Mutating a minibinder against glucosamine--fructose-6-phosphate aminotransferase

The target is a gammaproteobacterial protein annotated as glucosamine--fructose-6-phosphate aminotransferase, and the sequence used here may be a single domain of it. The site is mostly a surface of strands, with hydrophobic side chains among charged and polar ones, and it extends into neighboring loops.

Target sequence: MILSRSLKAFGSEGFAQVLKEEVSGLGSGVLPLQQGLRTGSNSLDGGLEIMVLRSKEAPAILRVRIGIFYQSIVAGCACADDPTPVNENTEYCEVDVEIDRRDGRARFNLVDDGSSENSEA

Starting binder, 64 residues: NLMMMELRRLRMKYYKLMPYARRRVERSFGGDEKKTEAEMAIISEFFMKFFGRRYLRIVKKYNQ

Backbone model:
């Protein structure tokens, strides 16, 4: 995954907005939203709200902590008998984005809080 | 009635989620109160944007 626009914008006042826009387009195929679930069983890709919490510059890597508000559902048989839209859950996770300063190659690592695996499904 | 129930459910999700977010932030800063409060202000602002979009979507769904 290449975040070339975010790499070019680093150090500018617009960096947070550029990163937010570039990352919002990636979806759950890149973002670890499924791994970050606390309440639901299936993450949804629409309606993300992404914020830059912190950033650090290192010689080879830009490290950016982002927070993500997103939605999930609890998978089950409720869909067939329920005339209303699926009831969505609200989720929050934090992700460390490591951007290679040479080429913009990025890795997305879920920040583990140490207790999230005890949620019921 | 259904709209009211959905709005209450949405509001309860906010009240459940913010303590969780705060705990994560406190861990990240080793309990530093000033840093925690500063980051929670950012998180709360973005959550209100997220919440507001969902709130309006529910209202429009039932009232057109």
């Amino acid at each position: 995954m290449i975040l070339s626009r975010s790499l070019k914008a680093f150090g500018s006042e617009g960096f947070a907005q550029v990163l937010k826009e570039e990352v919002s387009g990636l979806g759950s195929g890149v973002l670890p939203l499924q791994q970050g679930l606390r309440t639901g069983s299936n993450s949804l890709d629409g309606g993300l709200e992404i914020m830059v919490l912190r950033s650090k510059e290192a010689p080879a890597i830009l490290r950016v902590r982002i927070g993500i508000f997103y939605q999930s559902i609890v998978a089950g048989c409720a869909c067939a008998d329920d005339p209303t839209p699926v009831n969505e859950n609200t989720e929050y996770c934090e992700v460390d984005v490591e951007i290679d300063r040479r080429d913009g190659r990025a890795r997305f690592n879920l920040v583990d809080d140490g207790s999230s695996e005890n949620s019921e499904a | 009635n259904l709209m009211m129930m959905e709005l209450r459910r949405l509001r309860m999700k906010y009240y459940k989620l913010m303590p969780y977010a705060r705990r994560r932030v406190e861990r990240s800063f080793g309990g530093d109160e000033k840093k925690t409060e500063a980051e929670m202000a950012i998180i709360s602002e973005f959550f209100m944007k997220f919440f507001g979009r969902r709130y309006l979507r529910i209202v429009k769904k039932y009232n057109q």

The binder meets the site with two helices. Every gain, loss or lack of change described here is computed rather than measured, as is every structure.

In the first helix, binder Arg24 lies against target Tyr92, forms a salt bridge with Asp113 and hydrogen-bonds to the Val111 backbone. In the second, binder Ile43 rests on target Met51, Leu53 and Phe69. Would p.Arg24Met with p.Ile43Tyr count as affinity-maturing?

No, the pair erodes predicted affinity, and the starting design stays. The mutant cannot be placed reliably on the target, so its contacts offer no explanation and neither mutation can be singled out.

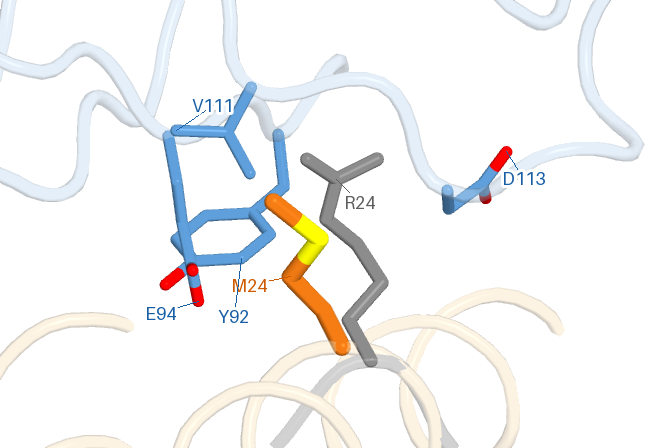
The p.Arg24Met mutation, overlaid on the earlier pose, with the old side chain gray, the new one orange, and target Tyr92, Glu94, Val111 and Asp113 blue. The close-ups each come from a single predicted structure, whose polar contacts are dashed; only those that persist from model to model count as bonds in the text.

Binder Lys13, in the first helix, hydrogen-bonds to the backbone of target Glu88. Is p.Lys13Gln beneficial, detrimental or neutral?

It is predicted to be strongly beneficial, and it is carried forward. Glutamine keeps that bond, fits against target Asn89 and Thr90, and hydrogen-bonds to both the backbone and side chain of Thr90. Binder Arg9 also engages target Asn87, Glu88 and Asn89. An amide can both donate and accept hydrogen bonds, which probably suits this polar stretch.

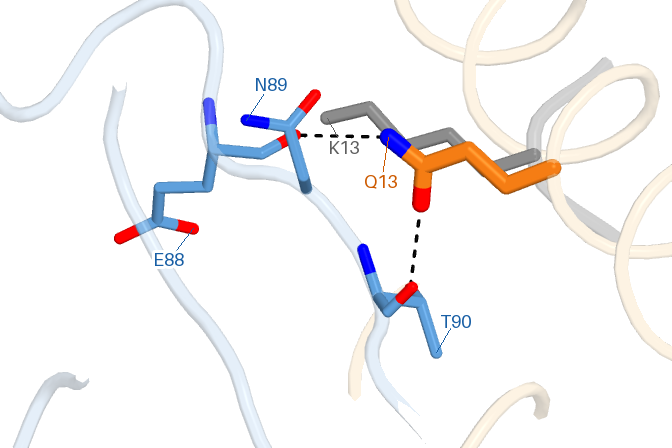
The p.Lys13Gln mutation beside target Glu88, Asn89 and Thr90.

Binder Ser28, in the first helix, grazes target Arg54 and Arg65, while binder Phe46, in the second, covers target Glu49, Ile50 and Met51. What happens to binding with p.Ser28Gln and p.Phe46Met?

It is predicted to fall below that of the best design so far. Gln28 remains at the fringe, and Met46 exchanges target Ile50 for Phe69. These modest shifts do not reveal which mutation is responsible.

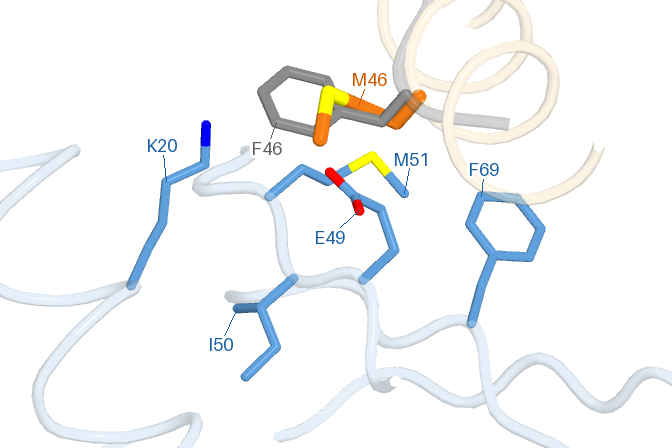
The p.Phe46Met mutation with target Glu49, Ile50, Met51 and Phe69.

Should we expect p.Ser28Leu, at that same serine skimming target Arg54 and Arg65, to leave binding intact or change it?

Modelled binding changes much for the worse. Leucine settles against target Arg54, but binder Glu39 loses contact with target Leu53, and binder Ile43 with target Phe69. Although some contacts form elsewhere, the added bulk may disturb the seating of the second helix.

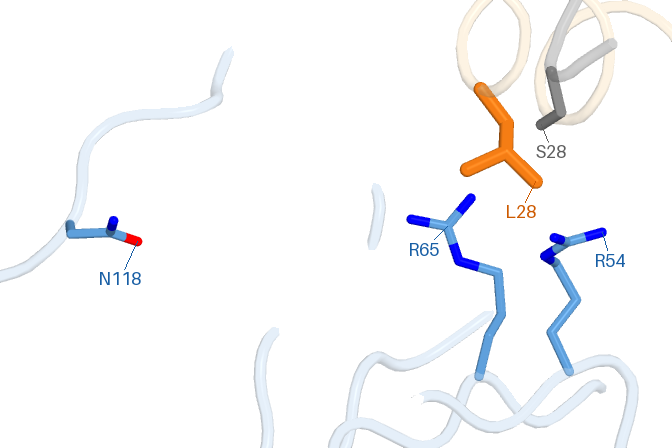
The p.Ser28Leu mutation near target Arg54, Arg65 and Asn118.

Binder Arg9, in the first helix, hydrogen-bonds to target Asn89 and the backbones of Asn87 and Glu88. Binder Arg53, in the second, forms a salt bridge with target Glu49. Would a mutant with p.Arg9Asn and p.Arg53His be preferred over the best design so far?

No, the existing design is predicted to bind better. Asn9 only brushes target Glu88, and His53 holds no lasting contact. Both seem too short to replace arginine, though their separate costs are unknown.

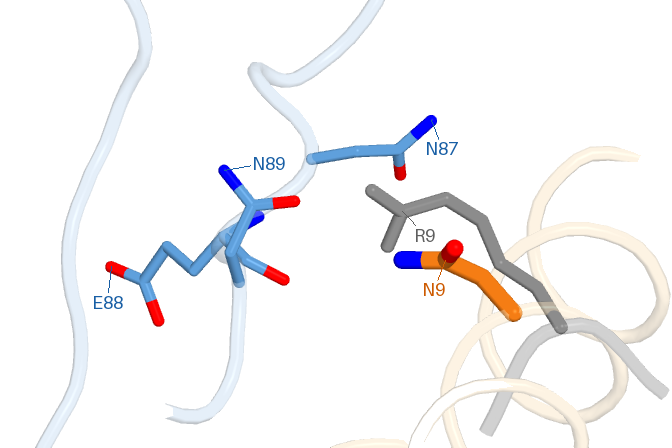
The p.Arg9Asn mutation with target Asn87, Glu88 and Asn89.

Binder Tyr20, in the first helix, leans on target Arg38 and Asp113 and hydrogen-bonds to the latter. Would p.Tyr20His mature affinity?

No, computed affinity declines. Histidine keeps target Arg38 but loses Asp113, and binder Arg9, Gln13 and Arg24 each give up a bond to the target backbone. The smaller ring probably cannot reach the carboxylate as the tyrosine hydroxyl does.

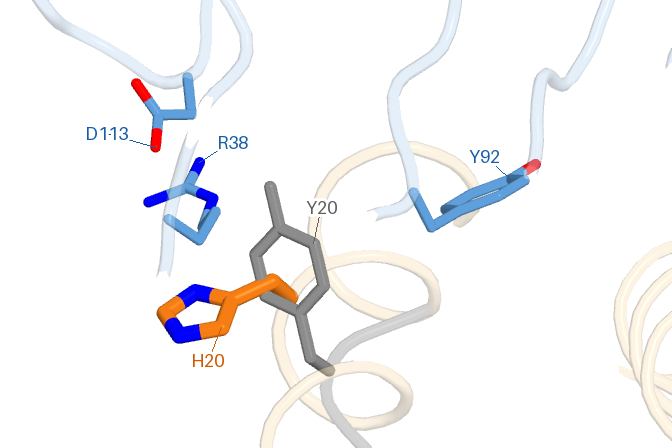
The p.Tyr20His mutation among target Arg38, Tyr92 and Asp113.

Binder Arg53 pairs with target Glu49. Which label fits p.Arg53Tyr: beneficial, detrimental or neutral?

Detrimental, by prediction. Like histidine before it, tyrosine finds no stable partner. This time the mutation stands alone, which supports the idea that the salt bridge is useful.

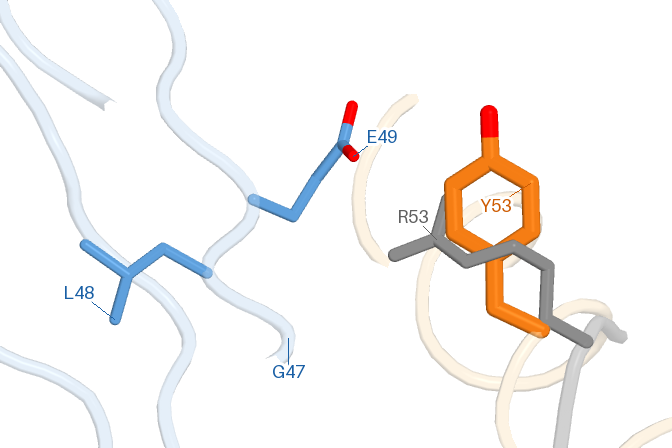
The p.Arg53Tyr mutation with target Gly47, Leu48 and Glu49.

What happens to binding with p.Tyr20Thr, which replaces the binder ring touching target Arg38 and Asp113?

It is expected to drop sharply. Threonine still touches Arg38 but loses Asp113, and binder Arg24 now sits near the like charge of target Arg38. Losing the ring as well as the hydrogen bond may explain why threonine fares worse than histidine.

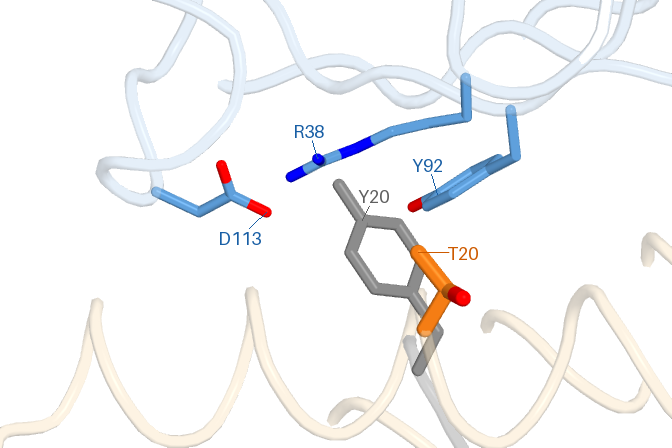
The p.Tyr20Thr mutation with target Arg38, Tyr92 and Asp113.

In the best design so far, binder Arg24 touches target Glu94 and Asp113 and bonds to the Val111 backbone. Binder Phe47, in the second helix, meets target Phe69. Should p.Arg24Tyr with p.Phe47Tyr leave binding intact or change it?

The prediction is a change for the worse. Tyr24 spreads over target Tyr92, Cys93, Glu94, Val111 and Asp113 without the backbone bond, while Tyr47 stays on Phe69. Wider packing may not repay the loss of a positive charge in an acidic patch, but the new hydroxyl at position 47 could also contribute.

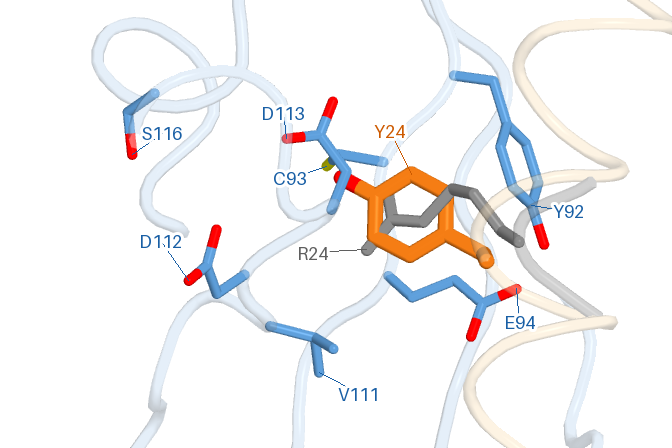
The p.Arg24Tyr mutation with target Tyr92, Cys93, Glu94, Val111 and Asp113.

Binder Arg27, in the first helix, hydrogen-bonds to the backbone of target Asp113. Would the p.Arg27Leu mutant be preferred for engaging the target?

No, the best design so far has the better predicted binding. Leucine makes no persistent contact, presumably because it lacks both the reach and the hydrogen-bond donors to engage this loop.

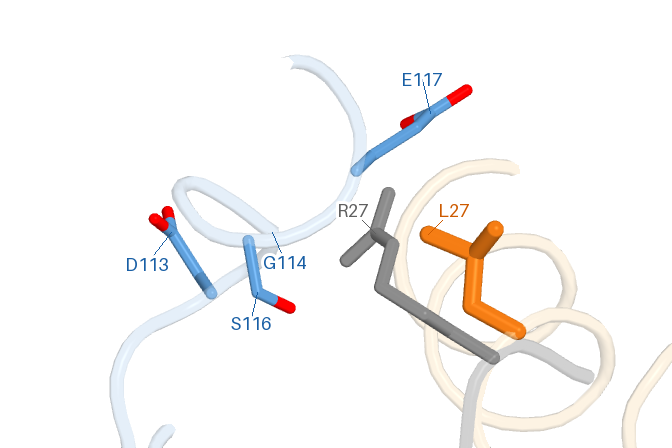
The p.Arg27Leu mutation with target Asp113, Gly114, Ser116 and Glu117.

Binder Glu39, in the second helix, rests on target Leu53 and forms a salt bridge with target Arg54, while lying near the negative charge of target Glu94. Would p.Glu39Met be an affinity-maturing change?

No, it severely erodes predicted affinity. The binder adopts a different pose, in which methionine has no steady partner. The salt bridge may help position the binder, outweighing any repulsion from Glu94.

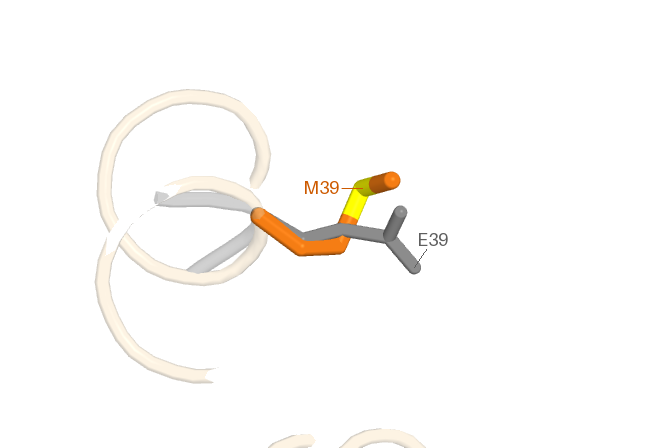
The p.Glu39Met mutation, with the old binder overlaid on the new pose.

Binder Leu17, in the first helix, contacts target Phe69, Thr90 and Tyr92, and binder Phe46 lies over target Glu49, Ile50 and Met51. Is p.Leu17Val with p.Phe46Ala beneficial, detrimental or neutral?

It is beneficial by a large computed margin, and both mutations join p.Lys13Gln in the best design so far. Val17 keeps target Phe69 and Thr90, and Ala46 touches target Met51 and Phe69. Binder Met18 now reaches target Phe69, binder Arg24 meets target Tyr92, and binder Arg53 bonds to the target Gly47 backbone. Smaller side chains may let the helices settle closer, although neither mutation can be credited alone.

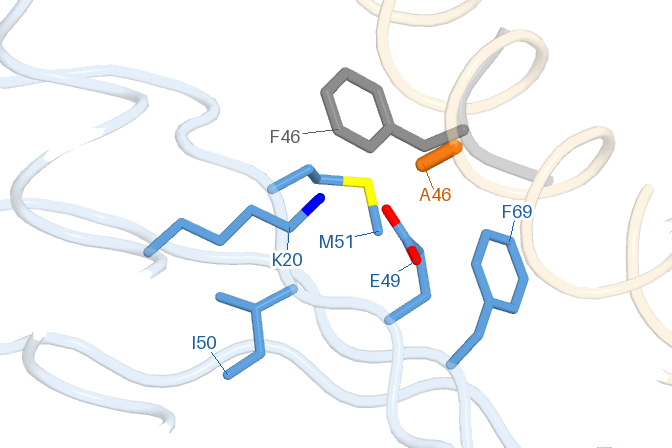
The p.Phe46Ala mutation with target Glu49, Ile50, Met51 and Phe69.

Binder Glu39 still touches target Leu53 and pairs with target Arg54. What happens to binding in the p.Glu39Ala mutant?

It is predicted to go down. Alanine makes no lasting contact, and binder Tyr20 loses its packing against target Asp113. With a small replacement also costly, the missing salt bridge is a plausible common cause.

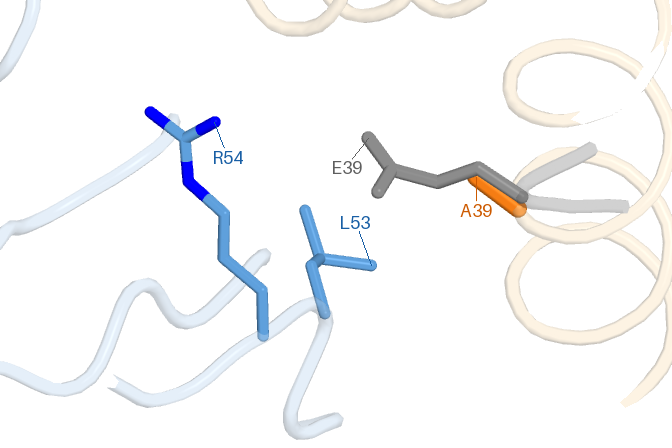
The p.Glu39Ala mutation with target Leu53 and Arg54.

Binder Ser28 remains just within reach of target Arg54 and Arg65. Should we expect p.Ser28Thr to preserve binding or alter it?

Predicted binding is left essentially intact, and serine is retained. Threonine merely skims target Arg54. It is probably small enough to avoid the disturbance seen with leucine.

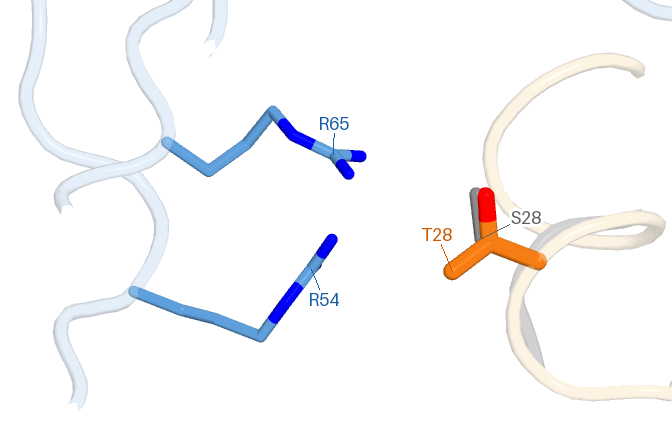
The p.Ser28Thr mutation near target Arg54 and Arg65.

Would p.Glu39Ile, which puts a branched hydrophobic residue in place of the binder glutamate contacting target Leu53 and Arg54, be preferred over the best design so far?

No, the glutamate version is modelled to bind far better. The pose changes, and isoleucine holds no contact. Methionine, alanine and isoleucine all forfeit the salt bridge, and the two larger ones may also be harder to accommodate in the original pose.

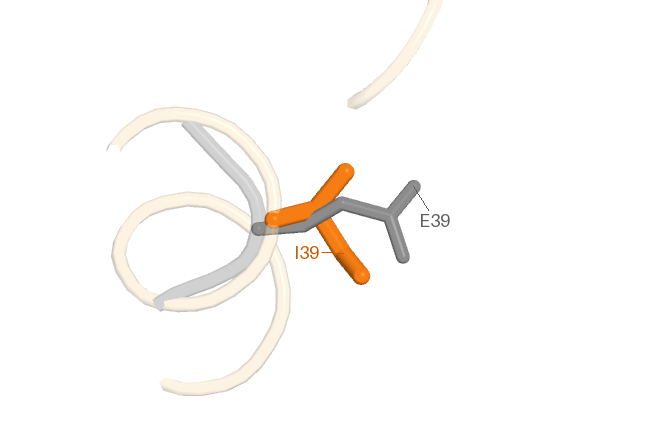
The p.Glu39Ile mutation, with the old binder superimposed on the new pose.

Binder Phe47 sits against target Phe69. Would p.Phe47Ala be considered affinity-maturing?

Yes, predicted affinity improves, and the mutation is carried forward. Alanine still touches Phe69, binder Phe51 gains target Thr90, and binder Arg9 recovers a hydrogen bond to target Asn89, although binder Arg54 loses one to the target Gly47 backbone. Removing the ring may give neighboring residues room to fit.

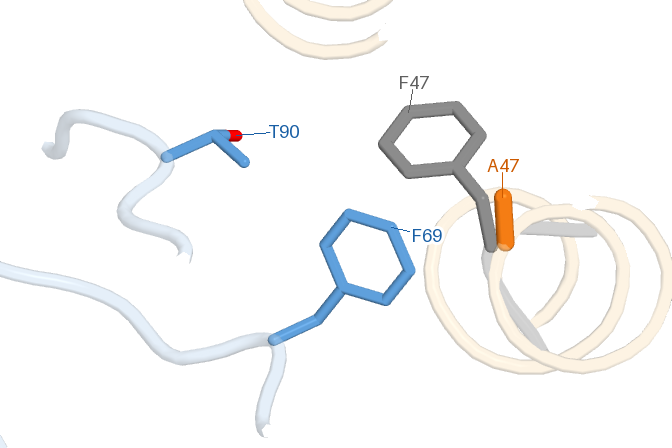
The p.Phe47Ala mutation with target Phe69 and Thr90.

Binder Tyr20 now touches target Arg38, Tyr92 and Asp113, still hydrogen-bonding to Asp113, and binder Phe51, in the second helix, rests on target Thr90. Which label suits p.Tyr20Trp with p.Phe51Tyr: beneficial, detrimental or neutral?

The computed effect is detrimental. Trp20 keeps target Arg38 and Tyr92 but loses Asp113, while Tyr51 stays on Thr90. The lost hydrogen bond echoes the histidine and threonine mutants, though a cost at position 51 cannot be excluded.

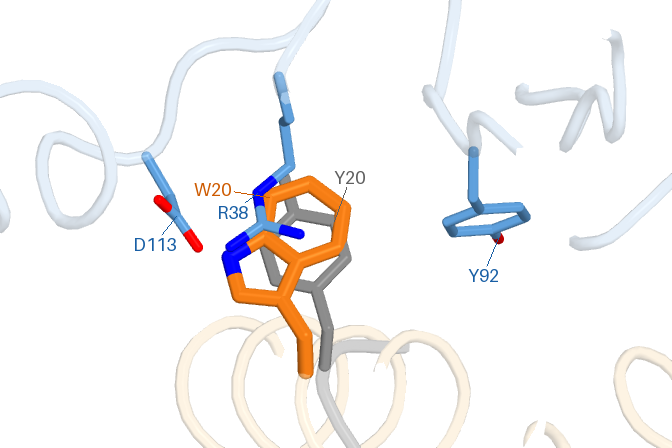
The p.Tyr20Trp mutation with target Arg38, Tyr92 and Asp113.

The binder's own Arg54, in the second helix, lies against target Gln71 and forms a salt bridge with target Glu88. Would the p.Arg54Tyr mutant be preferred?

No, neither version is predicted to bind appreciably better, so arginine stays. Tyrosine keeps Gln71 and trades the salt bridge for a hydrogen bond to the target Gly46 backbone, while the bonds of binder Gln13 rearrange. The gains and losses may roughly cancel.

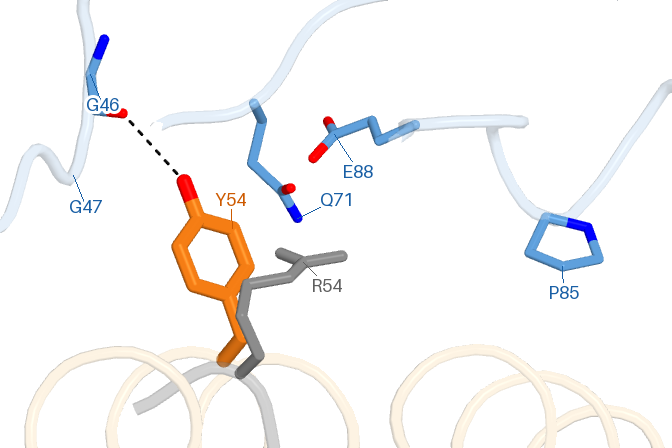
The p.Arg54Tyr mutation with target Gly46, Gly47, Gln71 and Glu88.

The best design overall carries p.Lys13Gln, p.Leu17Val, p.Phe46Ala and p.Phe47Ala. Its interface is modelled with confidence, and it is predicted to bind far better than the starting design.

Final sequence: NLMMMELRRLRMQYYKVMPYARRRVERSFGGDEKKTEAEMAIISEAAMKFFGRRYLRIVKKYNQ

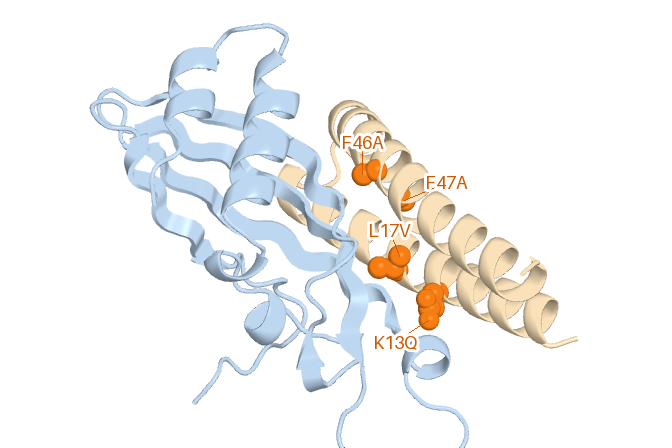
The whole final complex, with the target pale blue, the binder pale orange and the side chains that differ from the start as orange spheres.

Over target Met51, Leu53 and Phe69, the predictions favor compact hydrophobic side chains on the binder: alanine at 47, and valine at 17 together with alanine at 46, alongside the retained Ile43. Binder Phe50 also covers target Phe69 and its neighbors, though no mutant tests it.

Around that center, they favor polar side chains that reach specific partners. Binder Gln13 bonds to target Glu88 and Thr90, binder Tyr20 and Arg27 to target Asp113, binder Glu39 to target Arg54, and binder Arg53 to target Glu49. Arginines at binder positions 9 and 24 also appear useful, on the evidence of paired mutations only. Binder position 54 accepts arginine or tyrosine, and position 28 serine or threonine. The changes the predictions disfavor most are leucine at 28, threonine in place of the ring at 20, and a large hydrophobic residue in place of the glutamate at 39.